# Antibody Fv edits against Pectobacterium plasmid stabilization protein

The target was the plasmid stabilization protein from Pectobacterium.

Target sequence: MSSCKKSEAGRERPPDKIKLTPLAQRDLEAIYLYGLQHFNEESANTYLETIEHAFSAIRHNKIGIERKELGPGLYSFPVARHTLFFLYETDSVIVVRILHQSQGIVRHLKWL

Starting Fv, with heavy (HC) and light (LC) chains each numbered sequentially: VH: QVQLQESGPGLVKPSETLSLTCTVSGFSVSDYDWHWVRQAPGKGLEWLGVIQSDGETNYNTPFTSRLTISVDTSKNQFSLKLSSVTAADTAVYYCARFYKLALDHWGQGTLVTVSS VL: EIVLTQSPDFQSVTPKEKVTITCRASQSVYFLLHWYQQKPDQSPKLLIKHADTLASGIPSRFSGSGSGTDFTLTINSLEAEDAATYYCQQSTLIPATFGQGTKLEIK

Structure prediction before any mutation:
Amino acid sequence: MSSCKKSEAGRERPPDKIKLTPLAQRDLEAIYLYGLQHFNEESANTYLETIEHAFSAIRHNKIGIERKELGPGLYSFPVARHTLFFLYETDSVIVVRILHQSQGIVRHLKWL
Amino acid sequence: QVQLQESGPGLVKPSETLSLTCTVSGFSVSDYDWHWVRQAPGKGLEWLGVIQSDGETNYNTPFTSRLTISVDTSKNQFSLKLSSVTAADTAVYYCARFYKLALDHWGQGTLVTVSS
Amino acid sequence: EIVLTQSPDFQSVTPKEKVTITCRASQSVYFLLHWYQQKPDQSPKLLIKHADTLASGIPSRFSGSGSGTDFTLTINSLEAEDAATYYCQQSTLIPATFGQGTKLEIK
């Protein structure tokens, strides 16, 4: 089994898998569309990159906050003005929702 | 180790209510989502519905008027009631745990026959 | 609702052979496609979750692949104990649905 080193300078080891549920993919698309409509393509791209860097962070480290009250096995991690909601598996991270921090979490957080 | 065990009457008369209980061992029933699935003799699997850890339920369309799924936390059980049964409801009924987007544990199943 | 169509319906197979079973969804289910094994008079058992992830306690001769609408279950060296009916299942949309099943028999 090969090991990967972590460094403060960057994340150079091979990435683990990130899987987006249909709802998470729609969330990400809506975030990008909002950026295009209310700002510009450069701002929307930069914000998307910020979220994708958070995917890398949660993939390489088990750093989310466990949210048993919101669902079994569920973790959260804040990124910019949104919160990632996700599950850890053996070799992957499953992102289930990406919700704006002003949203009512209980009404919007669903598995299906 | 999670264990699920279905129980209930094996014979139900037409027009009556089929009532089944799934007893959960190893984990709290309140910590997971729970599904019911059935299988008519010689046929495939049919999803009936779910009760989520927060108590929200969703039922398969043909059953929305007849099906109730509920939880009894004091007994660590969840239950199925299917009203107004006919011979078409004869099946093996399974309870199952939904965890991380998959049905990872199943009960052994219990046959329910609807007959006069 | 999402219809899952398996192929073949039935296959008679010699031990040690490679077996491939397919599942086609009527619309994308992303990676939320799972495989179950059901032996006669037993309950279903989860084999593969999330298209390609081996469930706990399942032998490594089983594998899954695919995404979107086209999925494959592979048994890389069939053993006699693998005689069973195999079902795919999607958890992308309510209602959850199952394929019609693929029955494997051993010659």
């Amino acid at each position: 089994m090969s090991s990967c080193k972590k460094s403060e300078a960057g994340r150079e080891r091979p990435p683990d898998k990130i899987k987006l549920t249909p709802l998470a993919q729609r969330d990400l698309e809506a975030i990008y569309l909002y950026g295009l409509q209310h700002f510009n393509e450069e701002s929307a791209n930069t914000y998307l990159e910020t979220i994708e860097h958070a995917f890398s962070a949660i993939r390489h480290n088990k750093i989310g906050i466990e949210r048993k009250e919101l669902g079994p096995g569920l973790y959260s991690f804040p990124v910019a003005r949104h919160t990632l909601f996700f599950l850890y598996e053996t070799d992957s991270v499953i992102v289930v929702r990406i919700l704006h921090q002003s949203q009512g979490i209980v009404r919007h957080l669903k598995w299906l | 180790q999670v264990q699920l065990q279905e129980s209930g009457p094996g014979l139900v008369k037409p027009s009556e209510t089929l009532s089944l209980t799934c007893t959960v061992s190893g984990f709290s029933v309140s910590d997971y989502d729970w599904h019911w699935v059935r299988q008519a003799p010689g046929k495939g699997l049919e999803w009936l519905g779910v009760i989520q850890s927060d108590g929200e339920t969703n039922y398969n369309t043909p059953f929305t008027s007849r099906l109730t799924i509920s939880v009894d936390t004091s007994k660590n059980q969840f239950s199925l009631k299917l009203s107004s049964v006919t011979a078409a409801d004869t099946a093996v009924y399974y309870c199952a745990r939904f965890y991380k987007l998959a049905l990872d544990h199943w009960g052994q199943g219990t046959l329910v026959t609807v007959s006069s | 609702e999402i219809v899952l169509t398996q192929s073949p319906d039935f296959q008679s197979v010699t031990p040690k052979e490679k077996v491939t079973i397919t599942c086609r969804a009527s619309q994308s289910v992303y990676f939320l496609l799972h495989w179950y094994q059901q032996k006669p008079d037993q309950s279903p058992k989860l084999l593969i979750k999330h298209a390609d992830t081996l469930a706990s306690g399942i032998p490594s001769r089983f594998s899954g692949s695919g995404s979107g609408t086209d999925f494959t279950l592979t048994i890389n060296s069939l053993e006699a104990e693998d005689a069973a009916t195999y079902y795919c299942q999607q958890s992308t949309l309510i209602p959850a649905t199952f394929g019609q099943g693929t029955k494997l028999e051993i010659k």

All structures and effects described here came from computational prediction, and none was confirmed by experiment.

## HC glutamine 52 to asparagine, LC threonine 92 to valine and LC isoleucine 94 to glycine

This mutant was predicted to bind worse than the starting design, which remained the parent sequence. HC Gln52 had made no steady contact, while LC Thr92 had grazed target Pro22 and Leu112, and LC Ile94 only Leu112. The mutant could not be placed reliably on the target, and such faint contacts did not explain the decline.

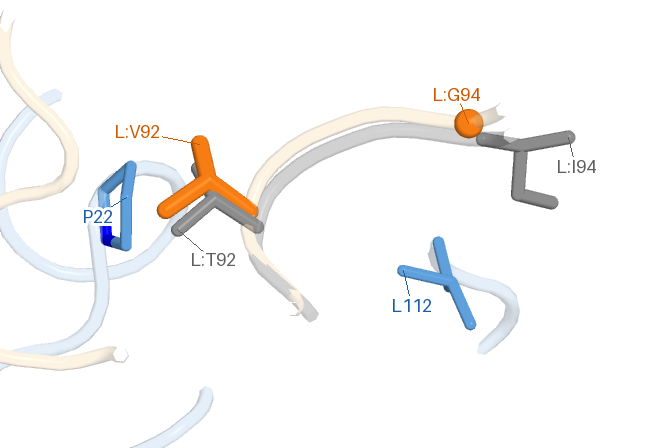
LC threonine 92 to valine and isoleucine 94 to glycine near target Pro22 and Leu112, with old side chains gray, new ones orange and target residues blue. Here and below, any dashes link polar atoms that lie close in one sampled model; some don't hold up in repeat predictions, and the text doesn't count them.

## LC threonine 92 to leucine

The predicted effect was negative. Threonine in this CDR-L3 position had lightly touched target Pro22 and Leu112, and leucine left the pose uncertain. Although both neighbours were nonpolar, the larger hydrophobic side chain brought no benefit, perhaps because the loop preferred something compact and polar.

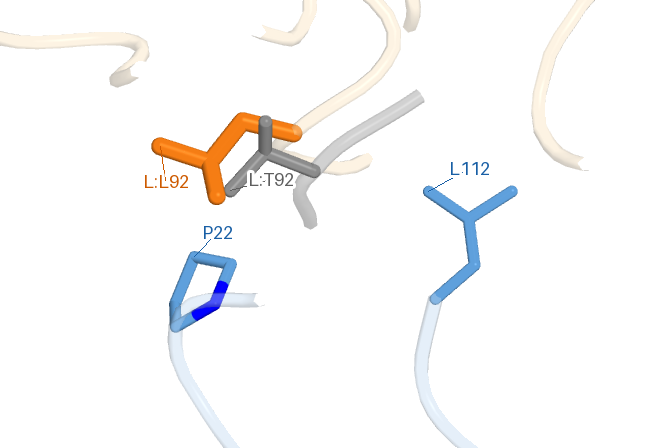
LC threonine 92 to leucine, beside target Pro22 and Leu112.

## HC tyrosine 32 to phenylalanine and LC phenylalanine 31 to leucine

Predicted binding was much weaker than for the parent sequence. HC Tyr32 had rested on target Pro72, and LC Phe31 on target Lys19, Thr21 and Ile94; the mutant had no dependable pose. Leucine may have covered that patch less well than a flat ring, but the lost tyrosine hydroxyl could also have mattered.

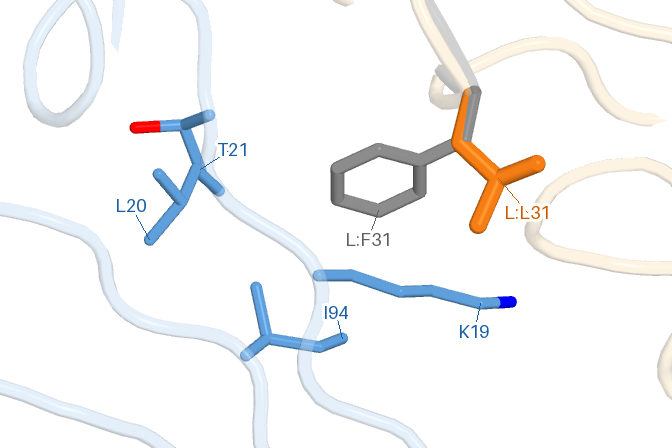
LC phenylalanine 31 to leucine, laid onto the earlier pose, with target Lys19, Leu20, Thr21 and Ile94.

## HC tyrosine 99 to arginine, HC lysine 100 to serine and LC isoleucine 94 to aspartate

The mutant was far inferior by the score, and its placement was unresolved. In CDR-H3, Tyr99 had lain against target Pro72, while Lys100 had contacted target Leu87 and Glu89 and hydrogen-bonded to the Tyr88 backbone. Serine probably lacked that reach, and the other edits introduced charges where the neighbours had been nonpolar.

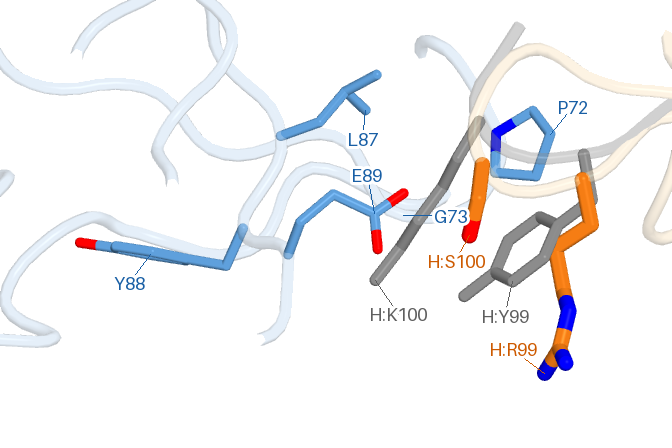
HC lysine 100 to serine and tyrosine 99 to arginine, laid onto the earlier pose, with target Pro72, Leu87, Tyr88 and Glu89.

## LC leucine 32 to phenylalanine, aspartate 52 to serine and threonine 92 to glutamine

Together these edits had a strongly negative predicted effect. LC Asp52 had formed salt bridges with Lys17 and Lys19 on a target strand, whereas LC Leu32 and Thr92 had only brushed the target. No trustworthy pose emerged. Losing the complementary charge was a plausible cause, though inseparable from the added bulk at the other positions.

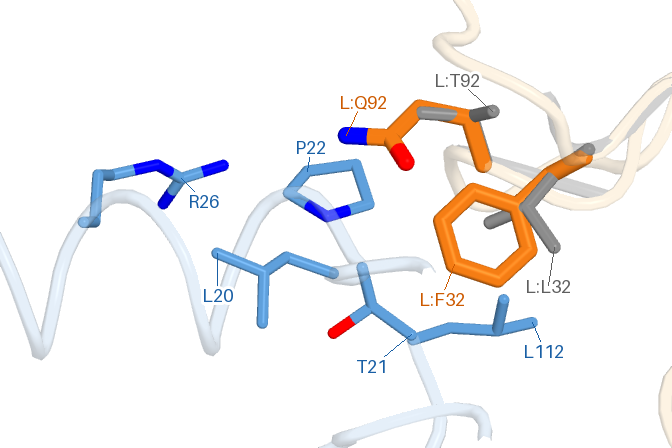
LC threonine 92 to glutamine and leucine 32 to phenylalanine, laid onto the earlier pose, with target Thr21, Pro22 and Leu112.

## LC tyrosine 30 to serine and leucine 93 to threonine

Predicted binding was stronger, and this mutant became the parent sequence. LC Ser30 sat against Pro22 in a target helix, as tyrosine had, suggesting that the contact needed no ring. LC position 93 made no lasting contact before or after. The contacts therefore left the gain unexplained.

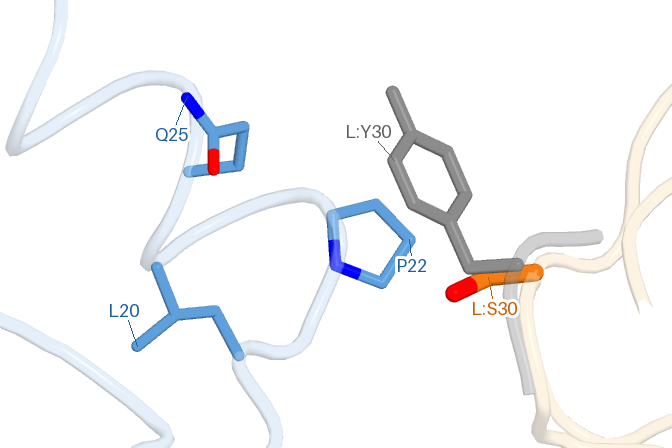
LC tyrosine 30 to serine, with target Leu20, Pro22 and Gln25.

## HC lysine 100 to valine, HC leucine 101 to proline and LC threonine 92 to asparagine

This combination was predicted to bind far worse, and its orientation on the target was uncertain. HC Lys100 had bonded to the target Tyr88 backbone, HC Leu101 had nestled against target Leu87 and Trp111, and LC Thr92 had skimmed target Leu112. Valine offered no side-chain hydrogen bond, and proline may have distorted CDR-H3 by restricting its backbone.

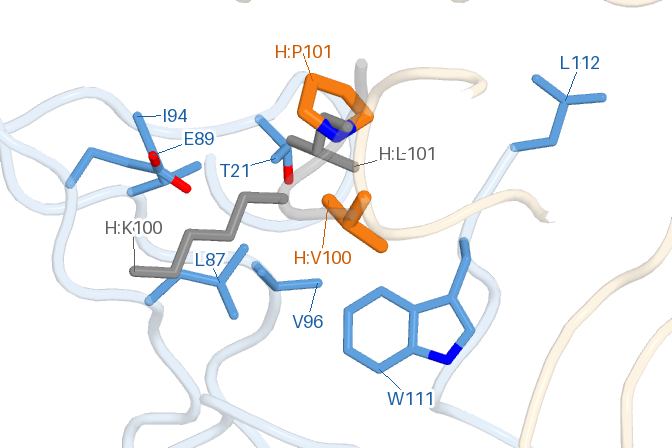
HC lysine 100 to valine and leucine 101 to proline, with target Leu87, Glu89 and Trp111.

## LC phenylalanine 31 to tryptophan and histidine 50 to lysine

By the score, the pair was greatly inferior to the parent sequence. LC Phe31 had covered target Lys19, Leu20, Thr21 and Ile94. LC His50 had contacted target Glu89 and Ile94, with a backbone hydrogen bond to Lys19. No reliable pose showed the new contacts, but tryptophan may have crowded the patch, and lysine may have been repelled by target Lys19.

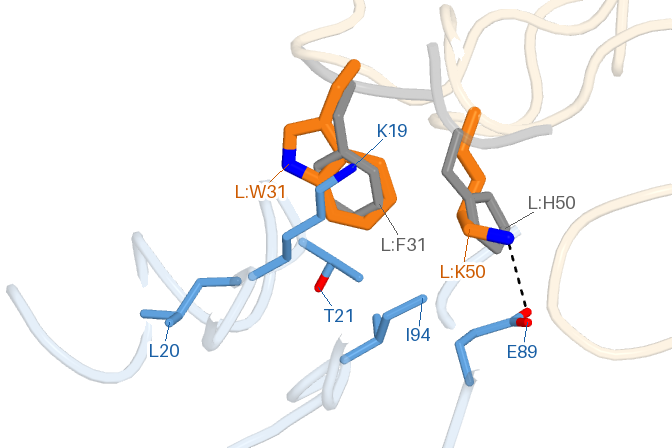
LC phenylalanine 31 to tryptophan and histidine 50 to lysine, with target Lys19, Thr21, Glu89 and Ile94.

## HC glutamine 52 to tyrosine

The predicted effect was positive, and the edit entered the parent sequence. Where glutamine had held no steady contact, tyrosine lay against target His108 and Lys110 and hydrogen-bonded to the Leu112 backbone.

Other residues joined in: HC Asp54 formed a salt bridge with target Lys110, HC Glu56 leaned on the same lysine, and HC Asp33 met target Pro72. A rigid ring with a polar tip apparently suited the target's C-terminal loop and helped seat CDR-H2 against it.

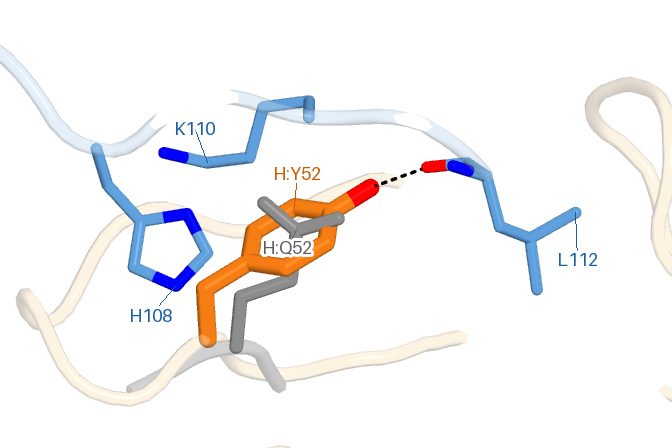
HC glutamine 52 to tyrosine, with target His108, Lys110 and Leu112.

## HC tyrosine 52 to glutamine and phenylalanine 98 to tyrosine

This mutant was predicted to bind worse than the new parent sequence. HC Gln52 only grazed target His108, Lys110 and Trp111, without tyrosine's hydrogen bond. HC Phe98 had packed against target Leu112, but Tyr98 merely brushed it and Trp111. Both positions thus loosened on the terminal loop, which new contacts by HC Tyr32 and Lys100 apparently could not offset.

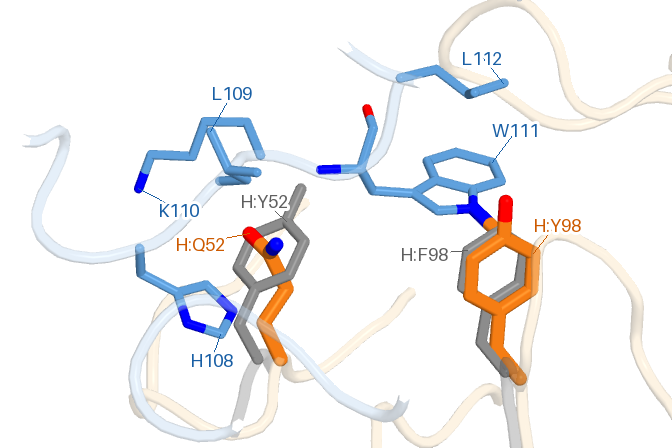
HC tyrosine 52 to glutamine and phenylalanine 98 to tyrosine, with target His108 through Leu112.

## HC tyrosine 52 to arginine, glutamate 56 to valine and leucine 101 to proline

Predicted binding became far weaker. HC Arg52 still touched target Lys110 but brought a like charge close to it. HC Val56 lost glutamate's salt bridges to target Arg107 and Lys110, and the HC Asp54 bridge also vanished. HC Pro101 kept target Trp111 but lost Leu87 and Ile94. Poorer charge pairing and thinner nonpolar packing probably both contributed.

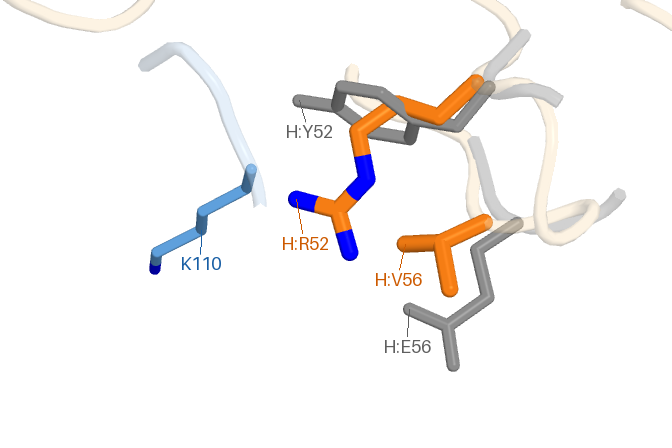
HC tyrosine 52 to arginine and glutamate 56 to valine near target Lys110, with the old binder laid onto the new pose.

## HC tyrosine 52 to arginine and LC serine 30 to aspartate

The predicted effect was large and negative. Of tyrosine's target partners, HC Arg52 retained only Lys110, and HC Asp54 lost both its packing on His108 and its salt bridge. LC Asp30 met target Pro22 as serine had. The contacts suggested that arginine was ill suited to this basic loop, although a cost from the aspartate remained possible.

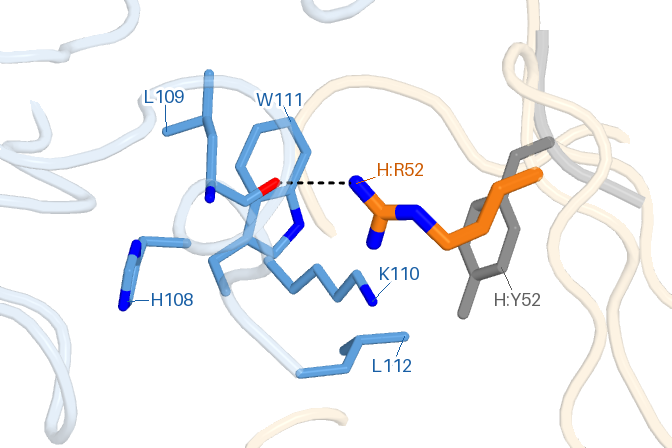
HC tyrosine 52 to arginine, with target His108 through Leu112.

## HC tyrosine 52 to asparagine and glutamate 56 to serine

The mutant proved inferior by the score. HC Asn52 scarcely reached target Lys110 and Trp111, and seemed too short to reproduce tyrosine's packing and hydrogen bond. HC Ser56 replaced glutamate's salt bridges with a hydrogen bond to target Lys110. Elsewhere, HC Phe98 lost its hold on target Leu112, as did HC Leu101 on target Ile94.

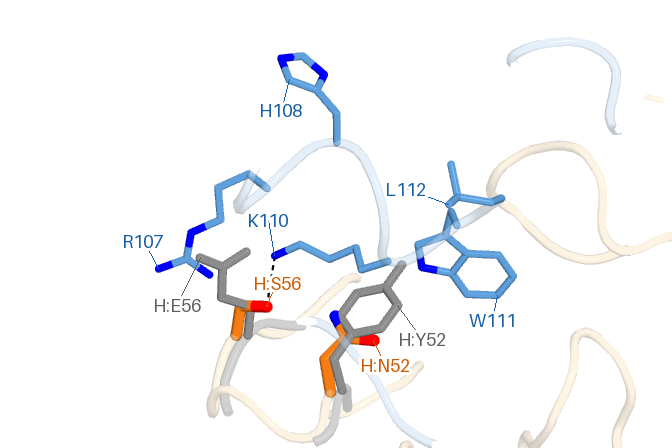
HC tyrosine 52 to asparagine and glutamate 56 to serine, with target Arg107, His108, Lys110 and Trp111.

## LC phenylalanine 31 to threonine

With this edit alone, predicted binding was much weaker. The ring had spanned target Lys19, Thr21 and Ile94, and without it no convincing pose was found. Small, polar threonine presumably could not cover that surface. The earlier leucine and tryptophan mutants, though they carried other edits, were consistent with a site fitted to phenylalanine's size and shape.

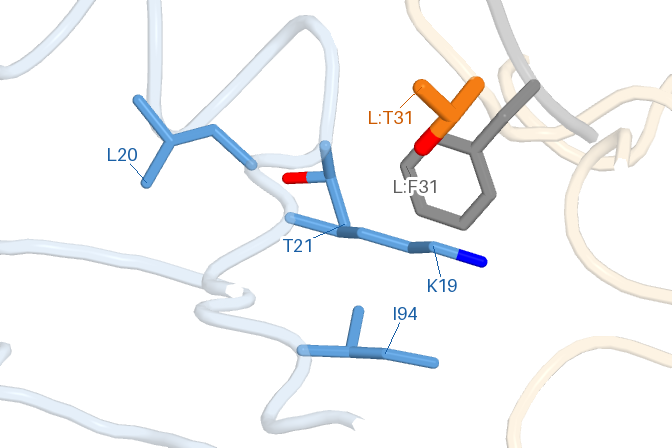
LC phenylalanine 31 to threonine, with target Lys19, Leu20, Thr21 and Ile94.

## HC glutamate 56 to serine and LC isoleucine 94 to leucine

Predicted binding was essentially unchanged, and the parent sequence was kept. HC Ser56 again traded salt bridges for a hydrogen bond to target Lys110, while LC Leu94 preserved isoleucine's contact with target Leu112. Unless the edits offset each other, those bridges were replaceable, as solvent-exposed ion pairs often are.

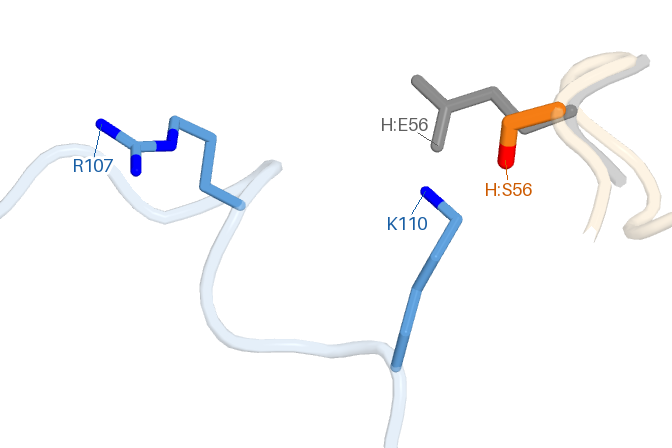
HC glutamate 56 to serine, with target Arg107 and Lys110.

## HC tyrosine 52 to asparagine and glutamate 56 to threonine

This pair was predicted to bind worse. HC Asn52 rested on target Lys110 but lacked tyrosine's contacts with His108 and Leu112, and HC Thr56 only skimmed the lysine that glutamate had bridged. Since position 56 had seemed tolerant of serine, the missing tyrosine was the likelier cause.

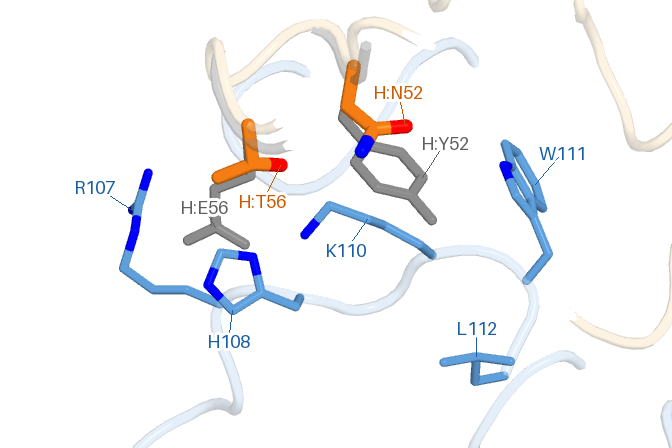
HC tyrosine 52 to asparagine and glutamate 56 to threonine, with target Arg107, His108, Lys110 and Leu112.

## HC leucine 103 to isoleucine, LC threonine 92 to asparagine and LC isoleucine 94 to glycine

The mutant was superior by the score and became the parent sequence. HC position 103 had no steady contact in either form. LC Thr92 and Ile94 had packed against target Pro22 and Leu112 respectively, whereas their replacements made only glancing contact.

Elsewhere, HC Phe98 gained packing on target Trp111, HC Lys100 on target Tyr88, and LC His50 regained its backbone hydrogen bond to target Lys19. HC Tyr52 lost target His108, and LC Leu32 lost target Thr21. The loops may have resettled, but no single edit could be credited, and both LC edits had also appeared in inferior mutants.

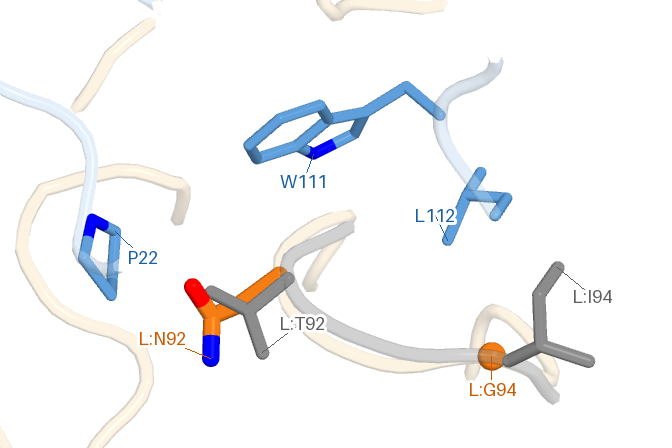
LC threonine 92 to asparagine and isoleucine 94 to glycine, with target Pro22, Trp111 and Leu112.

## The resulting design and the target's preferences

That last mutant was the best overall, with a confidently modelled interface and far stronger predicted binding than the start. It carried HC Tyr52 and Ile103 with LC Ser30, Asn92, Thr93 and Gly94.

Final sequence: VH: QVQLQESGPGLVKPSETLSLTCTVSGFSVSDYDWHWVRQAPGKGLEWLGVIYSDGETNYNTPFTSRLTISVDTSKNQFSLKLSSVTAADTAVYYCARFYKLAIDHWGQGTLVTVSS VL: EIVLTQSPDFQSVTPKEKVTITCRASQSVSFLLHWYQQKPDQSPKLLIKHADTLASGIPSRFSGSGSGTDFTLTINSLEAEDAATYYCQQSNTGPATFGQGTKLEIK

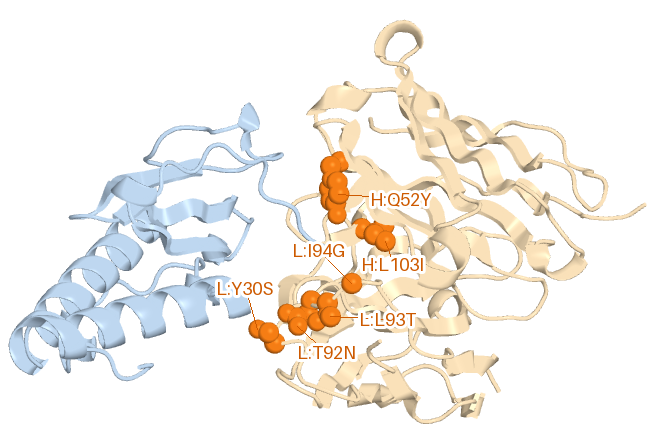
The whole final complex, with the target pale blue, the binder pale orange and side chains differing from the start as orange spheres.

The predictions most clearly favored two aromatic residues, each tested by a lone edit: LC Phe31 over target Lys19, Thr21 and Ile94, and HC Tyr52 against target Lys110 and the Leu112 backbone.

Contacts and combined edits also supported acidic side chains facing the target's lysines, with LC Asp52 at Lys17 and Lys19 and HC Asp54 at Lys110, along with LC His50 beside target Glu89. In CDR-H3, they favored rings at 98 and 99, a long hydrogen-bond donor at 100, and leucine at 101 against target Leu87 and Trp111. Small side chains appeared sufficient at LC 30, LC 94 and HC 56.

The predictions disfavored replacing either key aromatic residue or placing leucine at LC 92. On the less direct evidence of combined edits, they also argued against arginine beside target Lys110, proline at HC 101 and removing the charge at LC 52.